Nanobody mutations at the interface with a DUF5606 domain-containing protein

Target, a DUF5606 domain-containing protein (possibly a single domain of it): MSLEKILSISGKPGLYVLKVQTRTGFVAESLLDGKKITVSLKSNVSLLSEISIYTYESEKPLAEIMQNIAKRENNGQTISHKEDNATLLSYFREVLPEYDEERVYASDVKKIVSWYNTLQEKGLLVADAPAVAEEDTTPTTEEVVAEKAKAPAKKAKAKKE

Starting nanobody: QVQLQESGGGLVQAGGSLRLSCAASGRDVSRKILGWFRQAPGKEREFVAAIRGPLGITYDADSVKGRFAISRDNAKNTVYLQMNSLKPEDTAVYYCAAGVPFLHENFLENFDYWGQGTQVTVSS

This is the structural model for those sequences.
Amino acid sequence: MSLEKILSISGKPGLYVLKVQTRTGFVAESLLDGKKITVSLKSNVSLLSEISIYTYESEKPLAEIMQNIAKRENNGQTISHKEDNATLLSYFREVLPEYDEERVYASDVKKIVSWYNTLQEKGLLVADAPAVAEEDTTPTTEEVVAEKAKAPAKKAKAKKE
Amino acid sequence: QVQLQESGGGLVQAGGSLRLSCAASGRDVSRKILGWFRQAPGKEREFVAAIRGPLGITYDADSVKGRFAISRDNAKNTVYLQMNSLKPEDTAVYYCAAGVPFLHENFLENFDYWGQGTQVTVSS
């Protein structure tokens, strides 16, 4: 499923669905309680489709990472965001072995897994379009296997909490 | 890699207007945050304005709020800075920058790509 209508709004819990876009803002509906709010273009809002996660080489779109998690979990729920930092970072190293451990924190991984589980529960996150999977099938598989050769978790585990 | 090319700088009298352009190209440039920073002689580089995402969310530094407007042409991956009511203290080299829209609101630390800069000089 595309993340093109899924929003994260600063200072507000949970995720939102974009309902109406206007010239000065938009209307969003909470996935937590279904209530609608009006948000201005000056608000700190991110579409999940625009978010990327740092890797040592560059970055990867969050949508691609969500697809990797879905593939790993057979389209089911993943680990809880309530796991300790070491567990979350170790899990993320398996999902994205090339992630930049100096720029991606345990708190970021908490958001990623929490958002994944929320979207999966709401039926809004089905494995990404088959065309994307077809393009990356071979390289993605090889990258997952290679991730076991590296364990620089010391830097990632130095984060608070 | 992302490449950024600024244009539109020059000399203008106080009270005047100027429009800067920045053409962005490269990998995933359509998904980057695009923005403007400036650096006056002897000062640290400071944030001016940024625009992000297909929703067109904008951010303005307090020092230029109400006078500068950032906009974007998504089809051309070009960002513009319309500068009105210019003051001598706006004199600086203006840099276009591109950043990764990461999970946090603190996007200002994530501008990894920079243009060469364009000089704006505001005479009194």

The site spans the target's strands and loops around Leu41 to Pro61 and a neighbouring patch that includes helical Asp108, Ile112 and Trp115. Of the binder's three recognition loops, CDR1 starts near target Glu50 and Glu59, CDR2 follows target Leu41 to Leu47, and CDR3 reaches across target Tyr54 to the helical patch.

Numbering is sequential along each chain shown, rather than by an antibody scheme, and all mutations are in the binder. Every structure and outcome here is computed, not measured. Each design is made from, and compared with, the best design so far, and its mutations carry forward only after a predicted gain.

1. Problem: What do I57L in CDR2 and V100A and L103Y in CDR3 do to the starting design? Solution: They bring a predicted loss. Leu57 trades target Leu41 for Gln21, and the smaller Ala100 no longer rests on target Tyr54 and Glu59. Tyr103 keeps target Ile51 and Trp115 and hydrogen-bonds to Lys111, but leaves Ile53, Asp108 and Ile112. Poorer nonpolar packing is a likely cause, though no mutation is isolated.

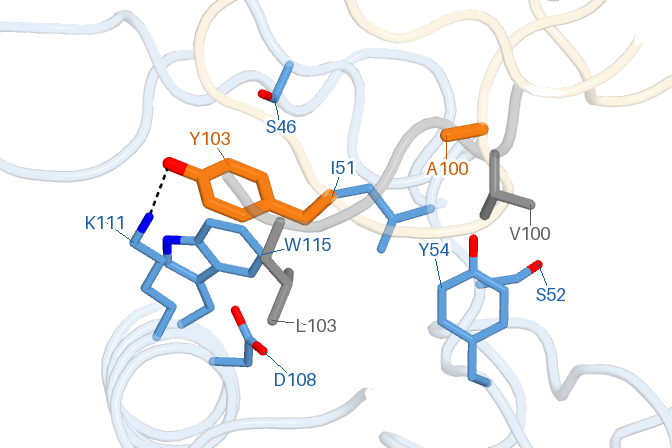
L103Y and V100A are shown with old side chains gray, new ones orange and target residues, including Tyr54, Lys111 and Trp115, blue. Here and below, any dashes link polar atoms that lie close in one sampled model; the text counts only contacts that most of the models share.

2. Problem: How does T58V in CDR2 fare? Solution: Predicted binding is about level, so the starting design stays. Replacing threonine's hydroxyl with a methyl removes the hydrogen bond to target Lys42, while the bond between the binder's backbone and that of target Leu41 survives. The hydroxyl appears dispensable.

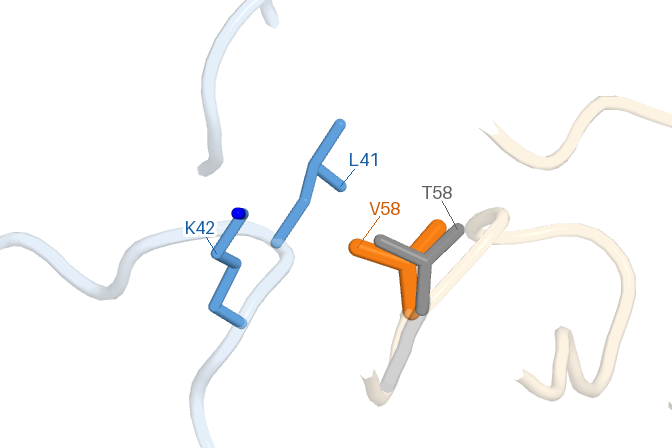
T58V is shown with target Leu41 and Lys42.

3. Problem: What follows from I57N in CDR2? Solution: A predicted gain makes this the best design so far. Like isoleucine, Asn57 lies against target Leu41, but it also hydrogen-bonds to the backbone of target Ser43 and Val45. The pose shifts, adding hydrogen bonds from binder Arg52 to target Val45 and from binder Glu105 to target Asn44. A small amide probably suits this spot because it pairs with backbone groups that a hydrocarbon cannot satisfy.

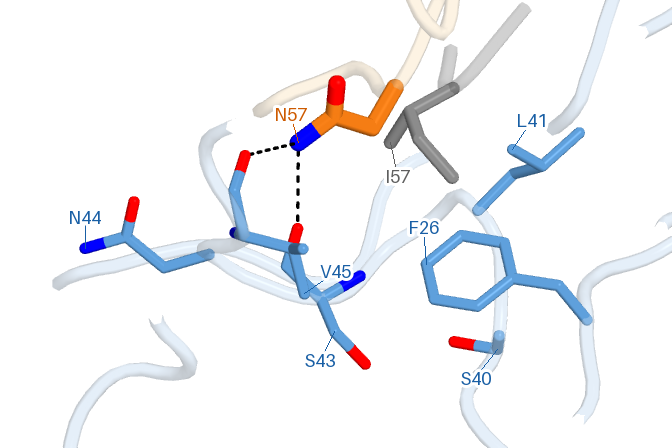
I57N is shown with target Leu41, Ser43, Asn44 and Val45.

4. Problem: What happens with P54Q and T58L in CDR2 plus D112M in CDR3? Solution: The predicted loss is large. Gln54 stays on target Glu50 but leaves Leu47, and Leu58 loses the backbone pairing with target Leu41. Met112 leans on target Tyr54 without aspartate's hydrogen bond to it or salt bridge to target Arg103. With both loops disturbed and the pose shifted, the cost may be shared.

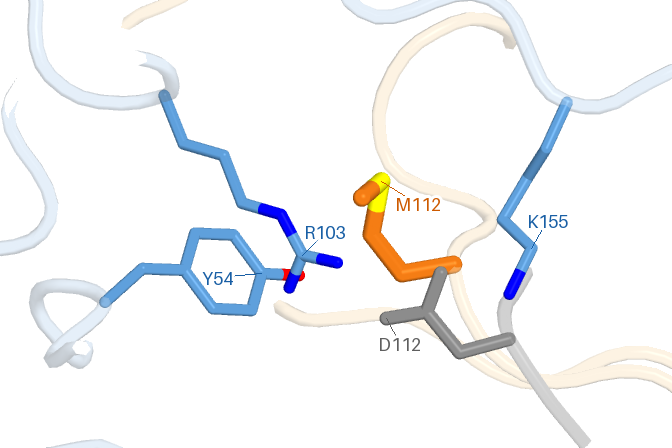
D112M is shown with target Tyr54 and Arg103.

5. Problem: Does E109D in CDR3 make a difference? Solution: The prediction hardly moves, and Glu109 stays. Either acid only grazes target Arg103, so shortening the side chain probably sacrifices little. The pose does shift, and binder Glu105 stops packing against target Ser10.

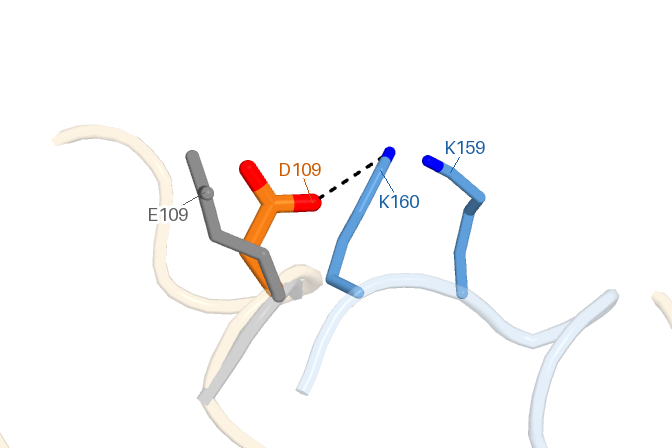
E109D is shown with target Lys159 and Lys160, with the old binder laid onto the new pose.

6. Problem: How do D28I in CDR1, Y59D in CDR2 and L103F in CDR3 work together? Solution: A large loss is predicted. Ile28 removes a like-charge encounter with target Glu59, but Asp59 gives up tyrosine's hydrogen bond and packing with target Asn44. Where Leu103 nestles among target Ile51, Ile53, Ile112 and Trp115, Phe103 retains only Ile53. These lost contacts seem to outweigh any relief from repulsion.

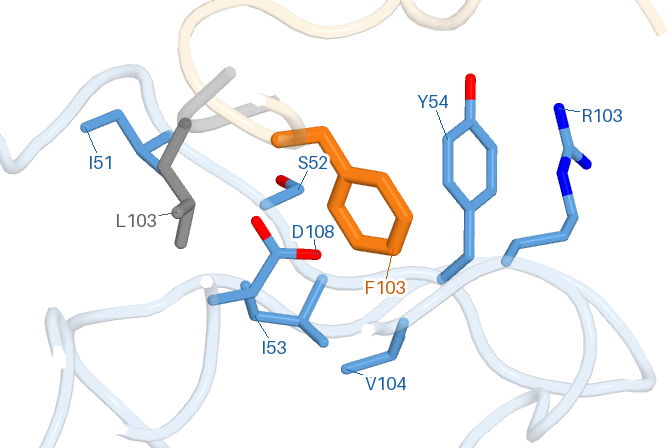
L103F is shown with target Ile51, Ile53 and Asp108.

7. Problem: What comes of R31S in CDR1, G56L in CDR2 and F107D in CDR3? Solution: They produce a large predicted loss. The short Ser31 loses arginine's hydrogen bonds to target Ser52 and the Glu50 backbone. Binder position 56 has no lasting contact before or after, and Asp107 drops a faint touch on target Asn44. Losing the arginine is a plausible cause, though replacing glycine could also strain CDR2.

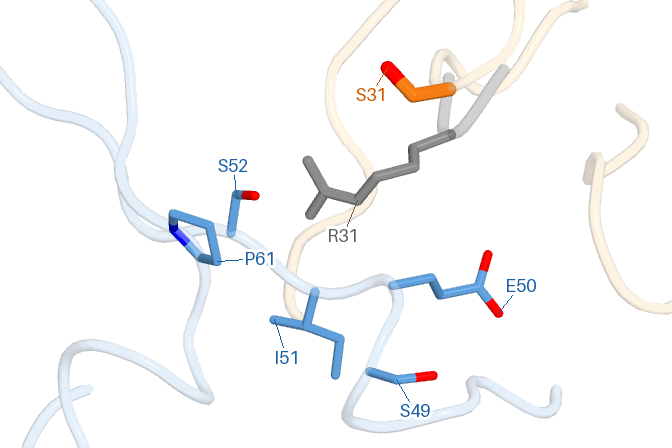
R31S is shown with target Glu50, Ser52 and Pro61.

8. Problem: What is the effect of P101K in CDR3? Solution: It gives a predicted loss. Lys101 preserves the backbone pairing with target Ser52 but packs against target Ile51 instead of Glu50. As the pose shifts, binder Val100 leaves target Tyr54 and binder Asn57 leaves target Leu41. The long side chain may be hard to fit here.

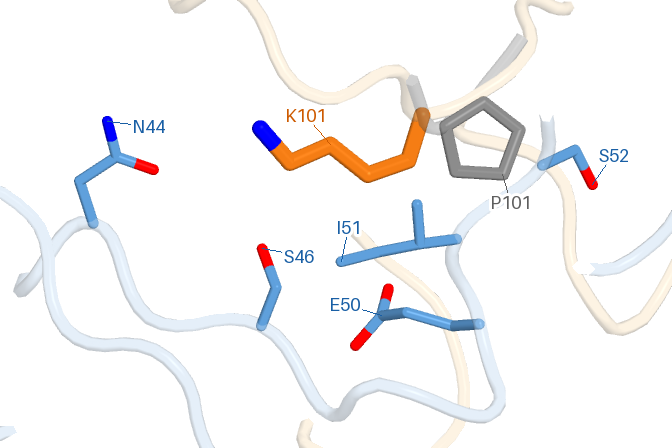
P101K is shown with target Glu50, Ile51 and Ser52.

9. Problem: Where do N57Q in CDR2 and F102V and E109R in CDR3 lead? Solution: Predicted binding is much the same, and none is kept. Gln57 still bonds to the backbone of target Val45, but loses Ser43 and Leu41. Val102 holds target Tyr54 while giving up Ile53, Val104 and Asp108, and Arg109 remains at the fringe. The thinner contacts do not explain the even result, which suggests that phenylalanine is not essential at binder position 102.

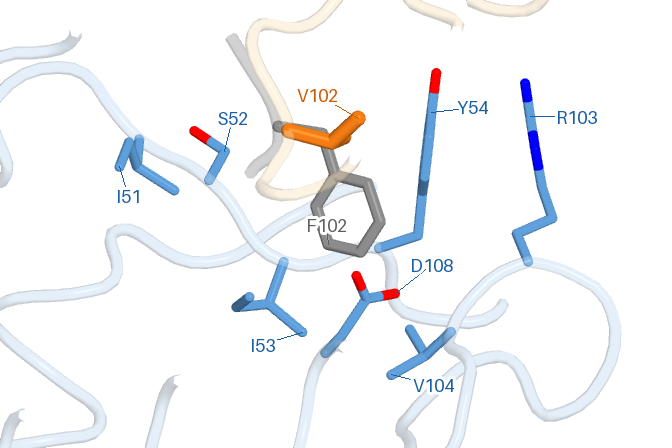
F102V is shown with target Ile53, Tyr54, Val104 and Asp108.

10. Problem: How does the binder respond to E109W in CDR3? Solution: The result is a predicted loss. Glutamate's glancing contact with target Arg103 disappears, and the bulky tryptophan finds no stable partner. The pose shifts and binder Leu55 picks up target Val45, but the contacts offer no clear reason for the loss.

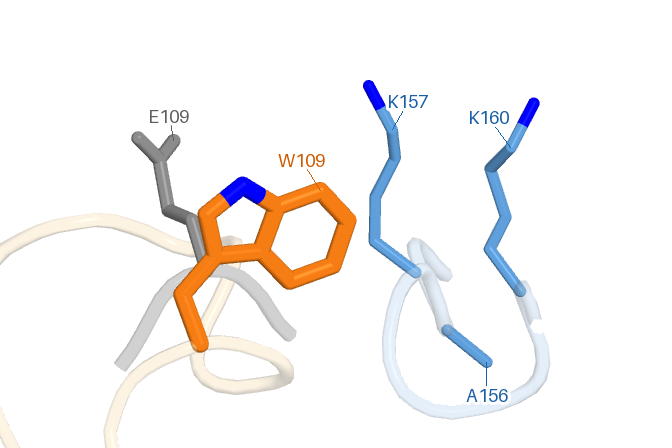
E109W is shown with target Ala156, Lys157 and Lys160.

11. Problem: What about R31K in CDR1 with R52K and G53D in CDR2? Solution: A loss is predicted. Lys31 loses the hydrogen bonds to target Glu50 and Ser52. Lys52 bonds to target Asn44 and Ser46, but lacks arginine's salt bridge to target Glu50 and its bond to the Val45 backbone. Asp53 brings a negative charge near target Glu50. Lysine may be a poor substitute because it keeps arginine's charge without its broad hydrogen-bonding head.

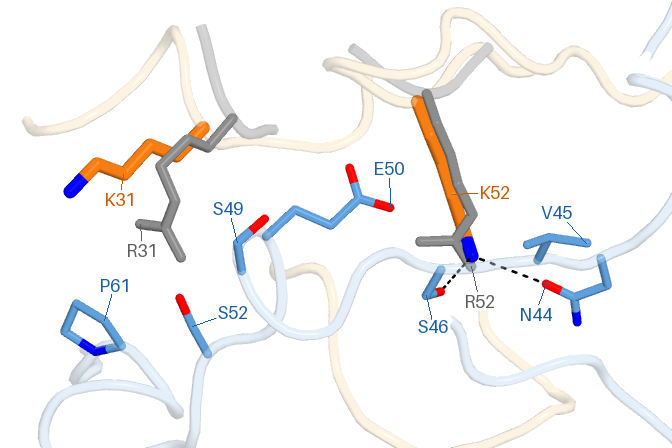
R52K and R31K are shown with target Asn44, Ser46, Glu50 and Ser52.

12. Problem: What results from N57I in CDR2 with V100L and P101G in CDR3? Solution: The predicted loss is large, and the modelled complex is too uncertain for its contacts to be read. Isoleucine cannot make Asn57's side-chain bonds to the backbone of target Ser43 and Val45, and glycine may loosen CDR3 where it pairs with target Ser52. Both explanations are tentative.

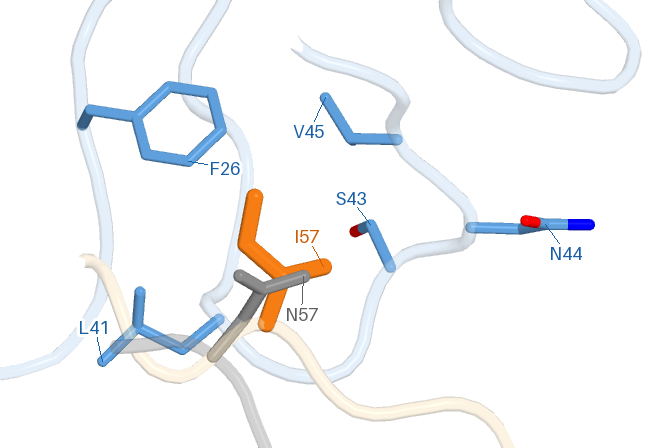
N57I is shown with target Leu41, Ser43 and Val45.

13. Problem: How do I33A in CDR1, P54I in CDR2 and P101T in CDR3 fare? Solution: The prediction is essentially unchanged, so they are not carried forward. Binder position 33 remains out of steady contact. Ile54 keeps proline's packing on target Leu47 and Glu50, and its backbone now hydrogen-bonds to Glu50. Thr101 retains the pairing with target Ser52 and adds target Ile51. Losses elsewhere, including binder Arg52's salt bridge to target Glu50, may offset these additions.

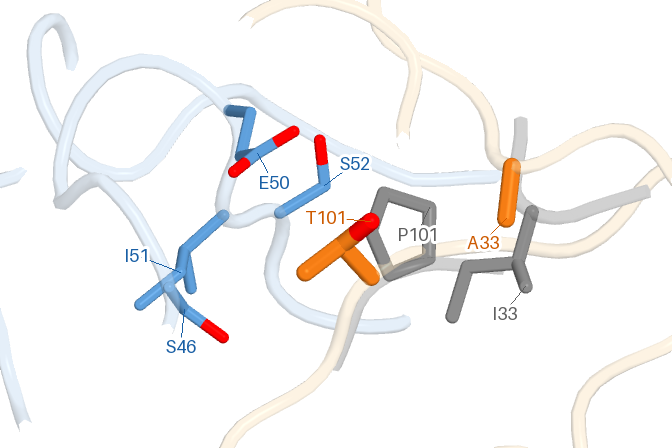
P101T and I33A are shown with target Glu50, Ile51 and Ser52.

14. Problem: What do P101G, L108E and E109K, all in CDR3, do? Solution: They lead to a predicted loss. Gly101 loses the backbone bond to target Ser52 and only brushes Glu50 and Ile51, while binder Phe102 leaves target Tyr54 and Val104. Binder positions 108 and 109 make little or no contact either way. Glycine's flexibility is a reasonable suspect, although the charge changes could contribute.

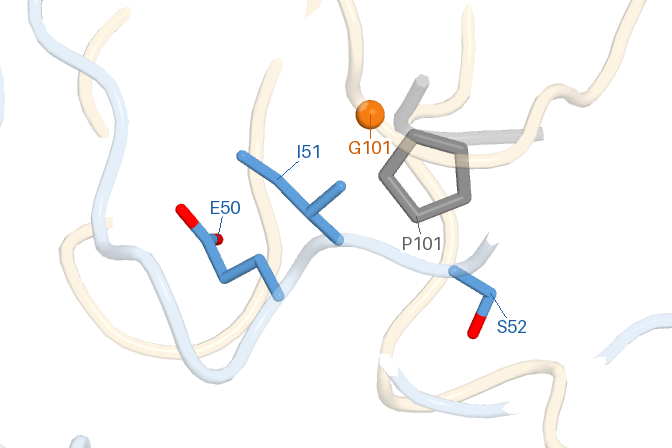
P101G is shown with target Glu50, Ile51 and Ser52.

15. Problem: What happens when K32N in CDR1 joins E109Q and D112L in CDR3? Solution: A large predicted loss follows. Asn32 loses the salt bridge to target Glu59, although binder Arg27 takes it up. Leu112 touches target Tyr54 but can neither hydrogen-bond to it through its side chain nor pair with the charge of target Arg103. Gln109 stays peripheral. Removing the original charge pairs probably matters, and the shifted pose also costs CDR2 contacts.

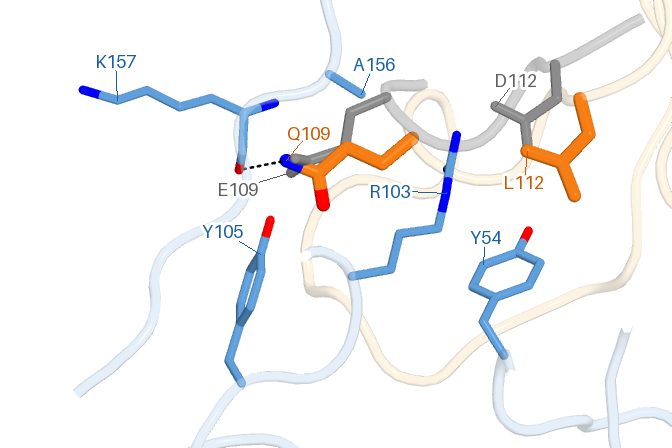
D112L and E109Q are shown with target Tyr54, Arg103 and Tyr105.

16. Problem: How does a design with D28Q in CDR1, G56R in CDR2 and L103F in CDR3 compare? Solution: It is predicted to bind about equally and is not kept. Gln28 removes the like charge beside target Glu59, and Arg56 finds no steady partner. This time Phe103 reaches target Ile53, Asp108, Lys111, Ile112 and Trp115, while binder His104 moves from target Asp108 toward Ser8 and Ser10. Phenylalanine can apparently fit this patch, depending on the accompanying mutations.

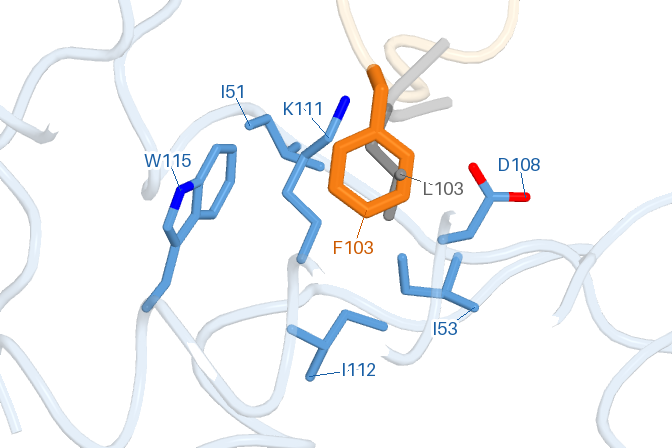
L103F is shown with target Ile53, Lys111, Ile112 and Trp115.

17. Problem: What comes of P54I in CDR2 with P101A and F102H in CDR3? Solution: A gain is predicted, and all three join Asn57 in the best design so far. Ile54 keeps target Leu47 and adds a backbone hydrogen bond to target Glu50, plausibly through the NH that proline lacks. Ala101 preserves the pairing with target Ser52, and His102 holds target Ile53 and Tyr54 while releasing Val104 and Asp108. Binder Leu55 trades target Leu47 for Leu7 and Gln21, and binder Arg52 loses its salt bridge. Since design 13 also contains P54I without a gain, the credit belongs to the combination.

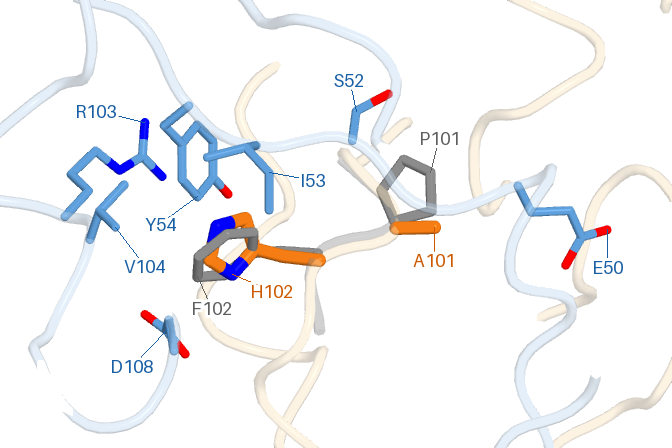
F102H and P101A are shown with target Glu50, Ser52, Ile53 and Tyr54.

18. Problem: What is the effect of V100L, F107E and E109K in CDR3? Solution: They give a predicted loss. Leu100 covers target Ser52, Tyr54 and Glu59 as valine does, and neither Glu107 nor Lys109 settles on the target. Binder Asn110 loses its hydrogen bond to target Tyr54, which may contribute, but the mutated residues' own contacts explain little.

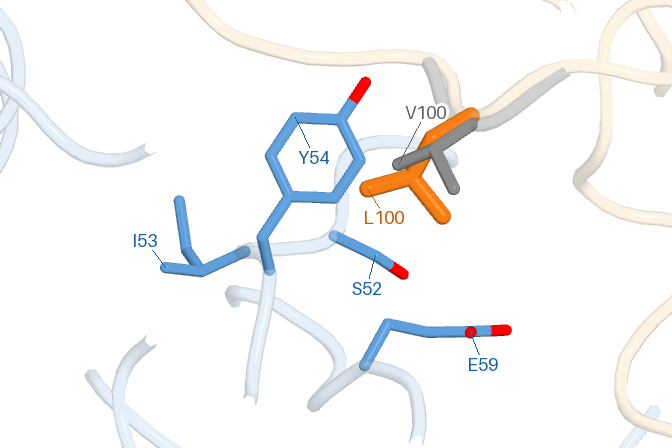
V100L is shown with target Ser52, Tyr54 and Glu59, with the old binder laid onto the new pose.

The best overall is design 17, whose P54I, I57N, P101A and F102H add up to a large predicted gain over the start, with a confidently modelled interface.

Final sequence: QVQLQESGGGLVQAGGSLRLSCAASGRDVSRKILGWFRQAPGKEREFVAAIRGILGNTYDADSVKGRFAISRDNAKNTVYLQMNSLKPEDTAVYYCAAGVAHLHENFLENFDYWGQGTQVTVSS

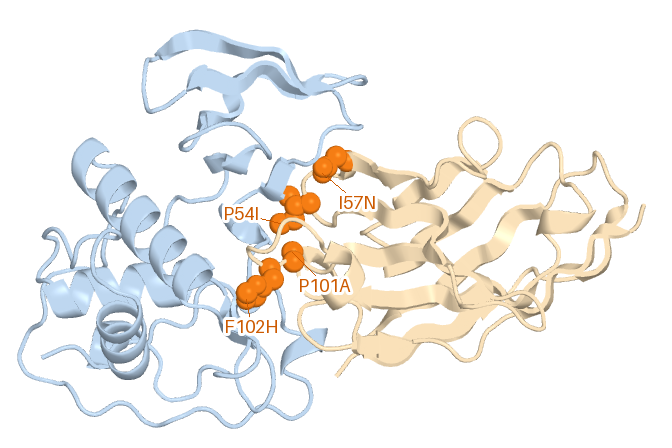
The whole final complex is shown with the target pale blue, the binder pale orange and the side chains that differ from the start as orange spheres.

In CDR2, the predictions favor hydrogen bonds to the target's backbone. The clearest case is a small amide at binder position 57, facing target Ser43 and Val45. Around it, binder Ile54 and Leu55 supply nonpolar packing, binder Arg52 bonds to target Val45 and Ser46, and binder Tyr59 meets target Asn44. Either threonine or valine at binder position 58 preserves the backbone pairing with target Leu41.

In CDR3, they favor a compact residue at position 101 that maintains the backbone bond to target Ser52, as alanine, proline and threonine do. Binder Val100 and His102 cover target Tyr54, although position 102 accepts some variety. Binder Leu103 suits the hydrophobic patch of target Ile51, Ile53, Ile112 and Trp115. The favored designs also keep binder Arg31 bonded to target Ser52, binder Lys32 paired with target Glu59 and binder Asp112 paired with target Arg103, though the evidence for these comes from combined mutations.

The predictions argue against lysine at binder position 101 and tryptophan at 109, each a loss on its own. Less directly, they disfavor glycine at binder position 101, nonpolar replacements for binder Asp112, and exchanging binder Arg31 or Arg52 for side chains with less hydrogen-bonding reach.